Designing an antibody Fv against a Peptoniphilaceae antitoxin

The target was a ribbon-helix-helix domain protein from Peptoniphilaceae, the antitoxin component of a toxin-antitoxin system.

Target sequence: MDKEKTIDIIAKDMSISKEDAQRMYENIGSFSDILKKAVVGYFNGERKNYSYKGVSIKDIMEKENASYLNAIFSMDLLMKNPEILQFYDKFTFKKDRVIGKND

Starting Fv: VH: QVQLQQSGAELMKPGASVKISCKATGYTITDSDMEWVKQRPGHGLEWIGEINPEFDVTNYNEKFKGKATFTADTSSNTAYMQLSSLTSEDSAVYYCARLEPGYGKGEYYWGQGTSVTVSS VL: DIKMTQSPSSMYASLGERVTITCKASQDVVLGVSWFQQKPGKSPKTLIYRTDRLADGVPSRFSGSGSGQDYSLTISSLEYEDMGIYYCLQTWGDPPTFGSGTKLEIK

The two are predicted to dock like this:
């Protein structure tokens, strides 16, 4: 799948600008191997689950009413900032935090 | 009802390999990671590592790299751990375990244990 | 690795006594600890998770507390069925590590 089509799908899935979707596309390169596999699976129509320290992609989808793709990006944020787990019931994966807009 | 049923006790010679199975019922093993734990008599519990059965991704405790190998068969809902080049230090009870996923959860479900005895 | 130092390693207590078992981490464990009970010939059973949350079906005489590096499990009034070995676990650091265990016996 070419880069531009991938960015368009991210933008539509997450209801964000193409500029923000492009930044998110570029961020995939920093994902762990399992989350990179999850992204590839998403574009192949898969919706596989992964659990990090007791929180899964499906848990994030339910808690945030988020798409699977959005939950993958939220999981990456969680894995890079694991201290969030102590406040998970009170923490919200806001789009600005997930897309990294404010820096 | 979640249950993890492990294979039976093993009597092994030094240098051999053993493969322990862990069959899950009451849930699908692709829903969470399967973890493996070693318990030597009088020595407590050691985390060996984990496998994500759906992505086939493993994470090993550095102490057990090269000793333990995890696999899973999603069609039979069964996880496996192979121990290679057995020594007397490998004589232990081995557990498979599953951490129930989800915030507000934290309960482990354990297999009944598999005793491995390596004769000297 | 985060070392979990559990005290005492063994103890005797009388029925009805208040029992406290401690677990000290070599560094802060942000997610707290879980506590397990293991009876002879049985697999471990979760008592407490996330430091102070009681697992389903566990009697209310069990409680947990602590923060940072220092954690404890308390049995408010010891019963005969509470005999066994108790372990703490941290999952913040990689790898997860267990305490060395506390054997609790009735005198």

The site comprised a helix bearing Ile34, a lysine-rich loop from Arg47 to Ser56, the following helix, and a largely helical stretch from Pro82 to Asp89. Initially, VH CDR-H2 covered the first helix and the start of the loop, while VL met target Lys53 and the Pro82 stretch.

All structures and binding effects were computed from models, not measured. Each variant was made from, and compared with, the best design so far, called the incumbent. Residues are numbered sequentially along each chain.

1. VH Val57→Trp, in CDR-H2, was predicted to impair binding. Valine had packed against target Ile34, a compact hydrophobic pairing. The variant could not be placed reliably, so its contacts were unknown, but the indole may have been too bulky.

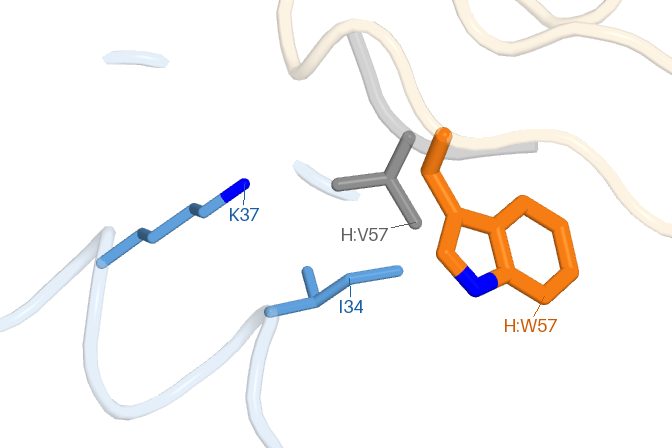
VH Val57→Trp near target Ile34 and Lys37, with the old side chain gray, the new one orange and target residues blue. Here and below, any dashes link polar atoms that lie close in one sampled model; only those that persist from model to model count as bonds in the text.

2. With VH Asp31→Leu, in CDR-H1, the modelled interface improved. Aspartate had grazed target Asn49, and leucine brushed both Asn49 and Ser51. Elsewhere, VH Asn52 gained a hydrogen bond to the target Asn49 backbone and packing on Tyr50, while VH Glu100 began packing on target Lys53. Removing a charge at the rim may have let neighbouring residues settle closer. This variant became the incumbent.

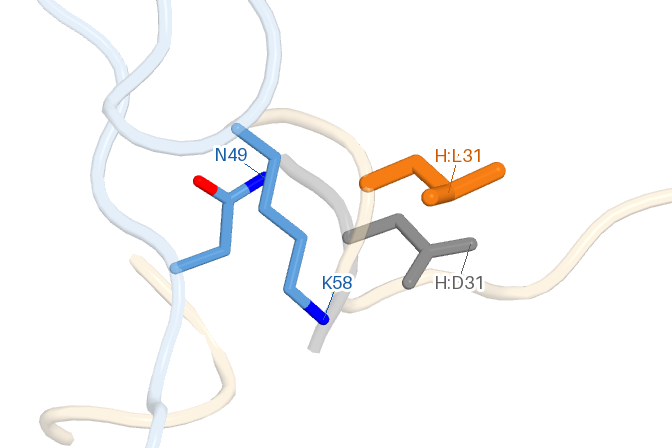
VH Asp31→Leu with target Asn49 and Lys58.

3. VL Leu31→Asn, in CDR-L1, came out far behind in the prediction. Leucine had rested against target Leu85. No dependable pose emerged for the variant, but a polar amide was plausibly a poor partner for that hydrocarbon surface.

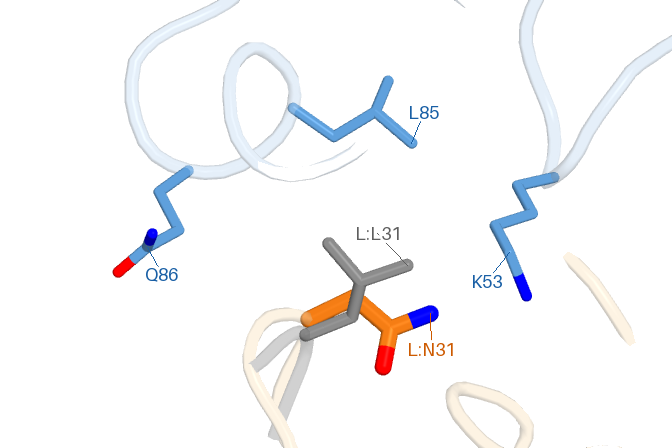
VL Leu31→Asn, laid onto the incumbent's pose, with target Lys53, Leu85 and Gln86.

4. VL Leu31→Met was expected to be a much weaker binder, and its placement was uncertain. Methionine is hydrophobic, but longer and more flexible than leucine. Taken with asparagine, this suggested that the contact with target Leu85 needed both a nonpolar surface and a branched shape.

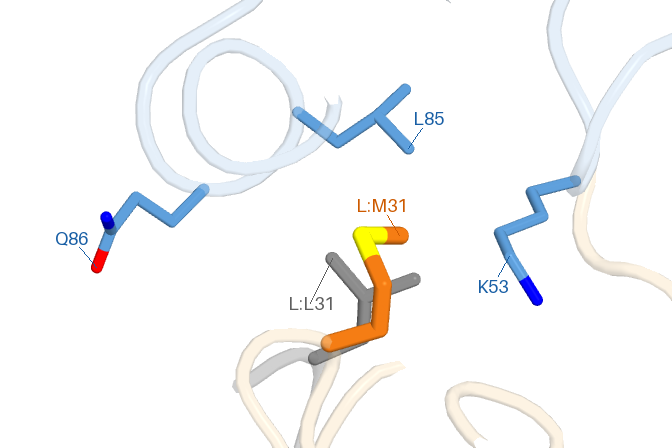
VL Leu31→Met with target Lys53, Leu85 and Gln86.

5. VH Glu100→Asp, in CDR-H3, was predicted to diminish binding. Glutamate had packed on target Lys53 without forming a salt bridge. Aspartate kept the charge but lost a methylene, so reach may have mattered, although the model gave no trustworthy pose to check this against.

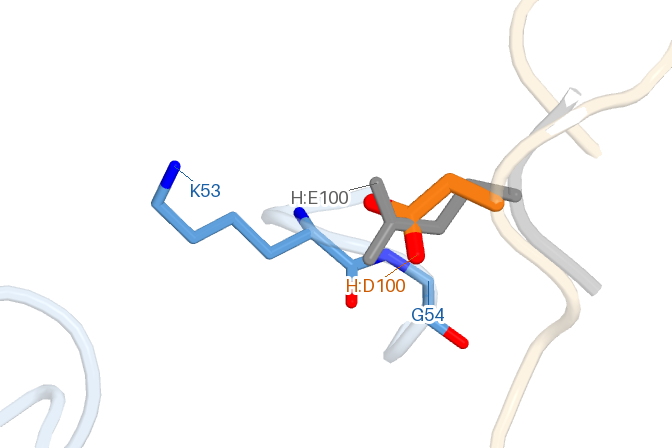
VH Glu100→Asp with target Lys53 and Gly54.

6. The modelled interface deteriorated with VL Trp92→Phe, in CDR-L3. Tryptophan had packed on target Pro82 and made a backbone hydrogen bond with Lys53. The new contacts were unresolved, but a smaller ring would probably cover less of the proline.

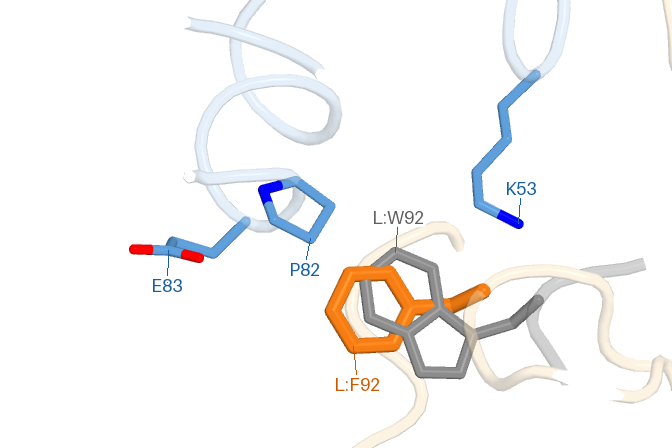
VL Trp92→Phe with target Lys53, Pro82 and Glu83.

7. VH Thr30→Asp in CDR-H1 and VH Pro101→Ala in CDR-H3 together came out behind in the prediction. The original residues had only skimmed target Asn49 and Gly54, respectively, and the variant's binding mode was unclear. Such light contacts explained little. Either the added charge or a more flexible CDR-H3 could have been responsible.

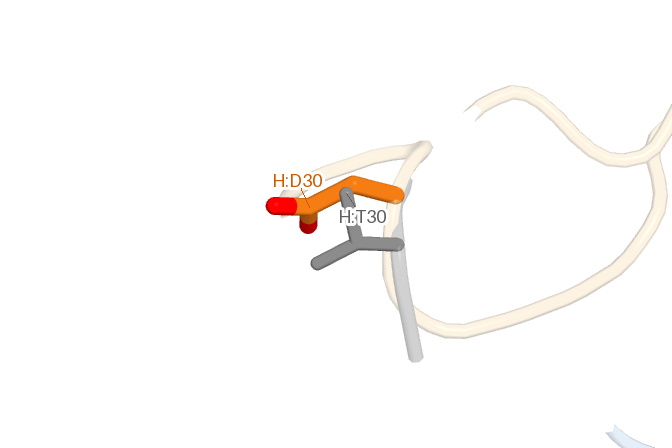
VH Thr30→Asp, with no target residue close enough to draw.

8. Combining VH Asn52→Leu in CDR-H2 with VL Trp92→Tyr was predicted to impair binding severely. Asparagine had hydrogen-bonded to the target Asn49 backbone and packed on Tyr50, while tryptophan had covered target Pro82. A leucine side chain cannot hydrogen-bond, and tyrosine offers a smaller ring surface. The variant lacked a reliable pose, and the two effects could not be separated.

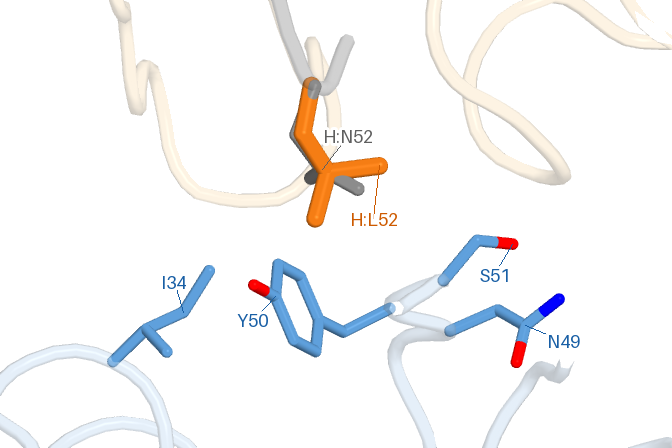
VH Asn52→Leu, laid onto the incumbent's pose, with target Ile34, Asn49, Tyr50 and Ser51.

9. VH Tyr103→His, in CDR-H3, was expected to be a far weaker binder. Tyrosine had lain against target Gly54, Val55, Leu85 and Tyr88, bridging two parts of the site. The smaller, more polar imidazole probably suited this mostly nonpolar patch less well, though its position could not be established.

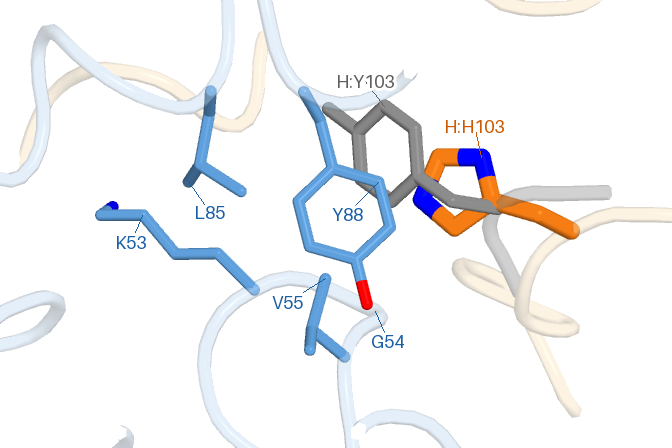
VH Tyr103→His, laid onto the incumbent's pose, with target Lys53, Gly54, Val55, Leu85 and Tyr88.

10. VL Thr91→Asp, in CDR-L3, was predicted to diminish binding. Threonine had made a backbone hydrogen bond with target Lys53, and the variant did not settle into a clear pose. The old contact did not explain the loss, since backbone groups survive such a mutation.

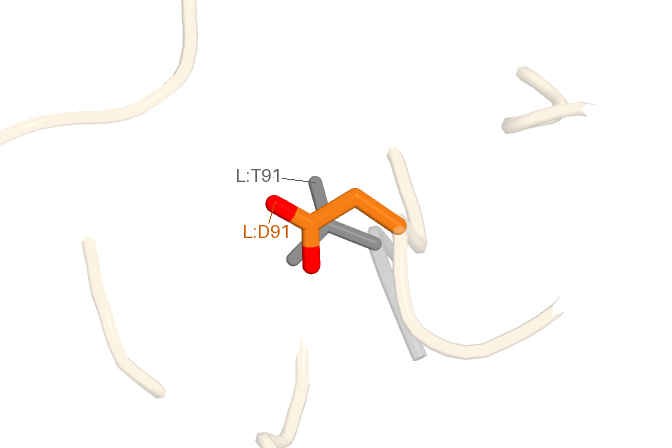
VL Thr91→Asp, with no target residue close enough to draw.

11. With VH Pro101→Arg and VH Tyr103→Phe, the modelled interface deteriorated sharply. Proline had been at the edge of target Gly54, and tyrosine had spanned the patch around Val55 and Tyr88. The mutations swapped a rigid residue for a long cation and removed a hydroxyl. Either could have hurt, and the pose was too uncertain to suggest which.

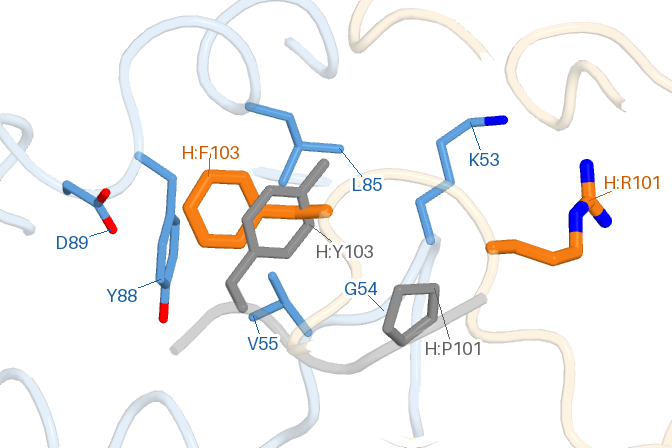
VH Pro101→Arg and Tyr103→Phe, laid onto the incumbent's pose, with target residues including Gly54, Val55, Leu85 and Tyr88.

12. VH Glu100→Arg was predicted to boost binding greatly. Like glutamate, arginine packed on target Lys53, but it brought two positive charges close together. VH Asn52 also lost its hydrogen bond to target Asn49, and VH Tyr103 left target Gly54 and Leu85. These contacts did not account for the gain. The order of aspartate, glutamate and arginine did suggest that length mattered more here than complementary charge. This variant became the incumbent.

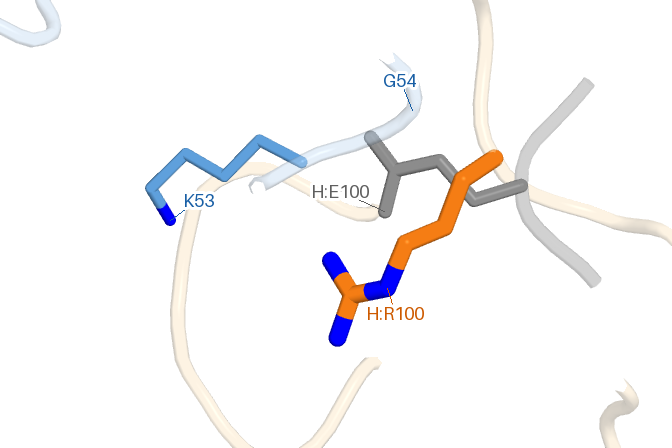
VH Glu100→Arg with target Lys53 and Gly54.

13. VH Leu31→Tyr with VH Arg100→Glu came out far behind in the prediction. Leucine had lightly touched target Asn49, Ser51 and Ser56, whereas tyrosine brushed only Asn49. Glutamate kept the packing on target Lys53 and removed the like-charge pairing, and VL Thr91 regained its backbone hydrogen bond with that lysine. The loss agreed with a preference for arginine, but tyrosine's share was unknown.

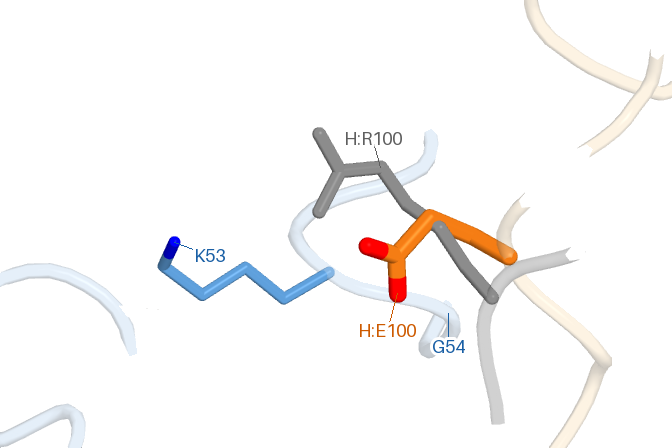
VH Arg100→Glu with target Lys53 and Gly54.

14. VH Asp33→Gln in CDR-H1, paired with VL Arg53→Asp in CDR-L2, was expected to be a much weaker binder. VH Asp33 had just reached target Ser51, while VL Arg53 had formed a salt bridge with target Asp89. The variant's geometry remained in doubt. Replacing that bridge with two facing acids was a plausible cause, though the mutations were not tested separately.

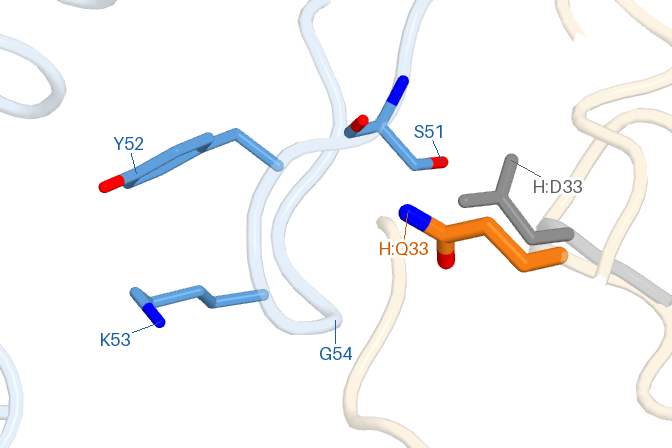
VH Asp33→Gln, laid onto the incumbent's pose, with target Ser51, Tyr52, Lys53 and Gly54.

15. VH Thr28→Ser in CDR-H1 and VH Leu99→Ile in CDR-H3 were together predicted to improve binding. Neither position touched the target consistently, before or after, but VH Leu31 gained a backbone hydrogen bond with target Asn49. The effect was presumably indirect, through loop shape, and could not be assigned to either mutation. This variant became the incumbent.

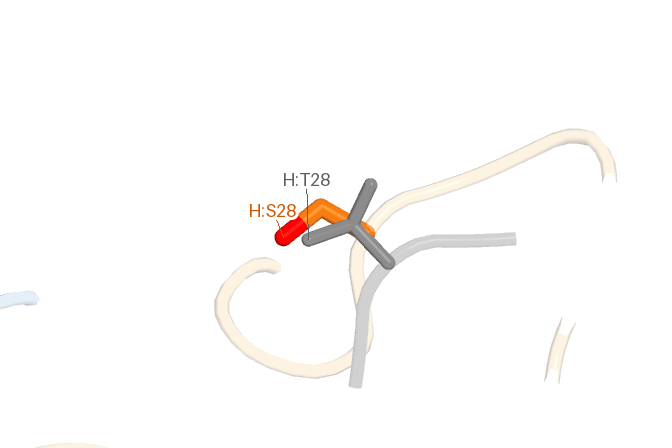
VH Thr28→Ser, with no target residue close enough to draw.

The best design was variant 15, carrying VH Thr28→Ser, Asp31→Leu, Leu99→Ile and Glu100→Arg, with VL unchanged. It was expected to be a much stronger binder than the starting Fv, although confidence in its modelled interface was only moderate.

Final Fv: VH: QVQLQQSGAELMKPGASVKISCKATGYSITLSDMEWVKQRPGHGLEWIGEINPEFDVTNYNEKFKGKATFTADTSSNTAYMQLSSLTSEDSAVYYCARIRPGYGKGEYYWGQGTSVTVSS VL: DIKMTQSPSSMYASLGERVTITCKASQDVVLGVSWFQQKPGKSPKTLIYRTDRLADGVPSRFSGSGSGQDYSLTISSLEYEDMGIYYCLQTWGDPPTFGSGTKLEIK

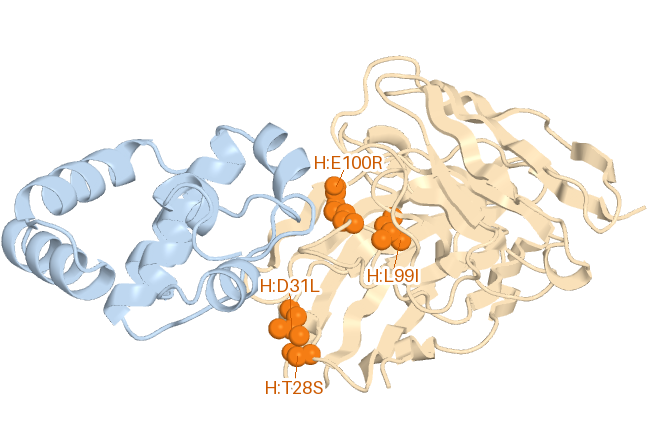
The final complex, with the target pale blue, the Fv pale orange and side chains that differ from the start as orange spheres.

The predictions favored well-fitted nonpolar and aromatic side chains: compact VH Val57 on target Ile34, branched VL Leu31 on target Leu85, and broad VL Trp92 on target Pro82 and Glu83. They also favored tyrosine at VH 103, which finally packed on target Asp59, Ile60, Lys63 and Tyr88 and hydrogen-bonded to Tyr88. VH Phe55 covered the target's Ile34 helix and adjoining loop, but was never varied.

Along the target loop, the predictions preferred leucine to aspartate at VH 31 and a long arginine at VH 100, despite neighbouring target Lys53. The final model also held hydrogen bonds from VH Thr30, Leu31 and Glu54 to target Asn49, and from VL Arg50 to the target Leu85 backbone. Salt bridges joined VH Glu54 to target Lys58 and VL Arg53 to target Asp89.

The predictions argued against tryptophan at VH 57, smaller rings at VH 103 or VL 92, and even a conservative methionine at VL 31. Nor did they reward acids simply because the target loop was rich in lysine: every variant that introduced one came out behind.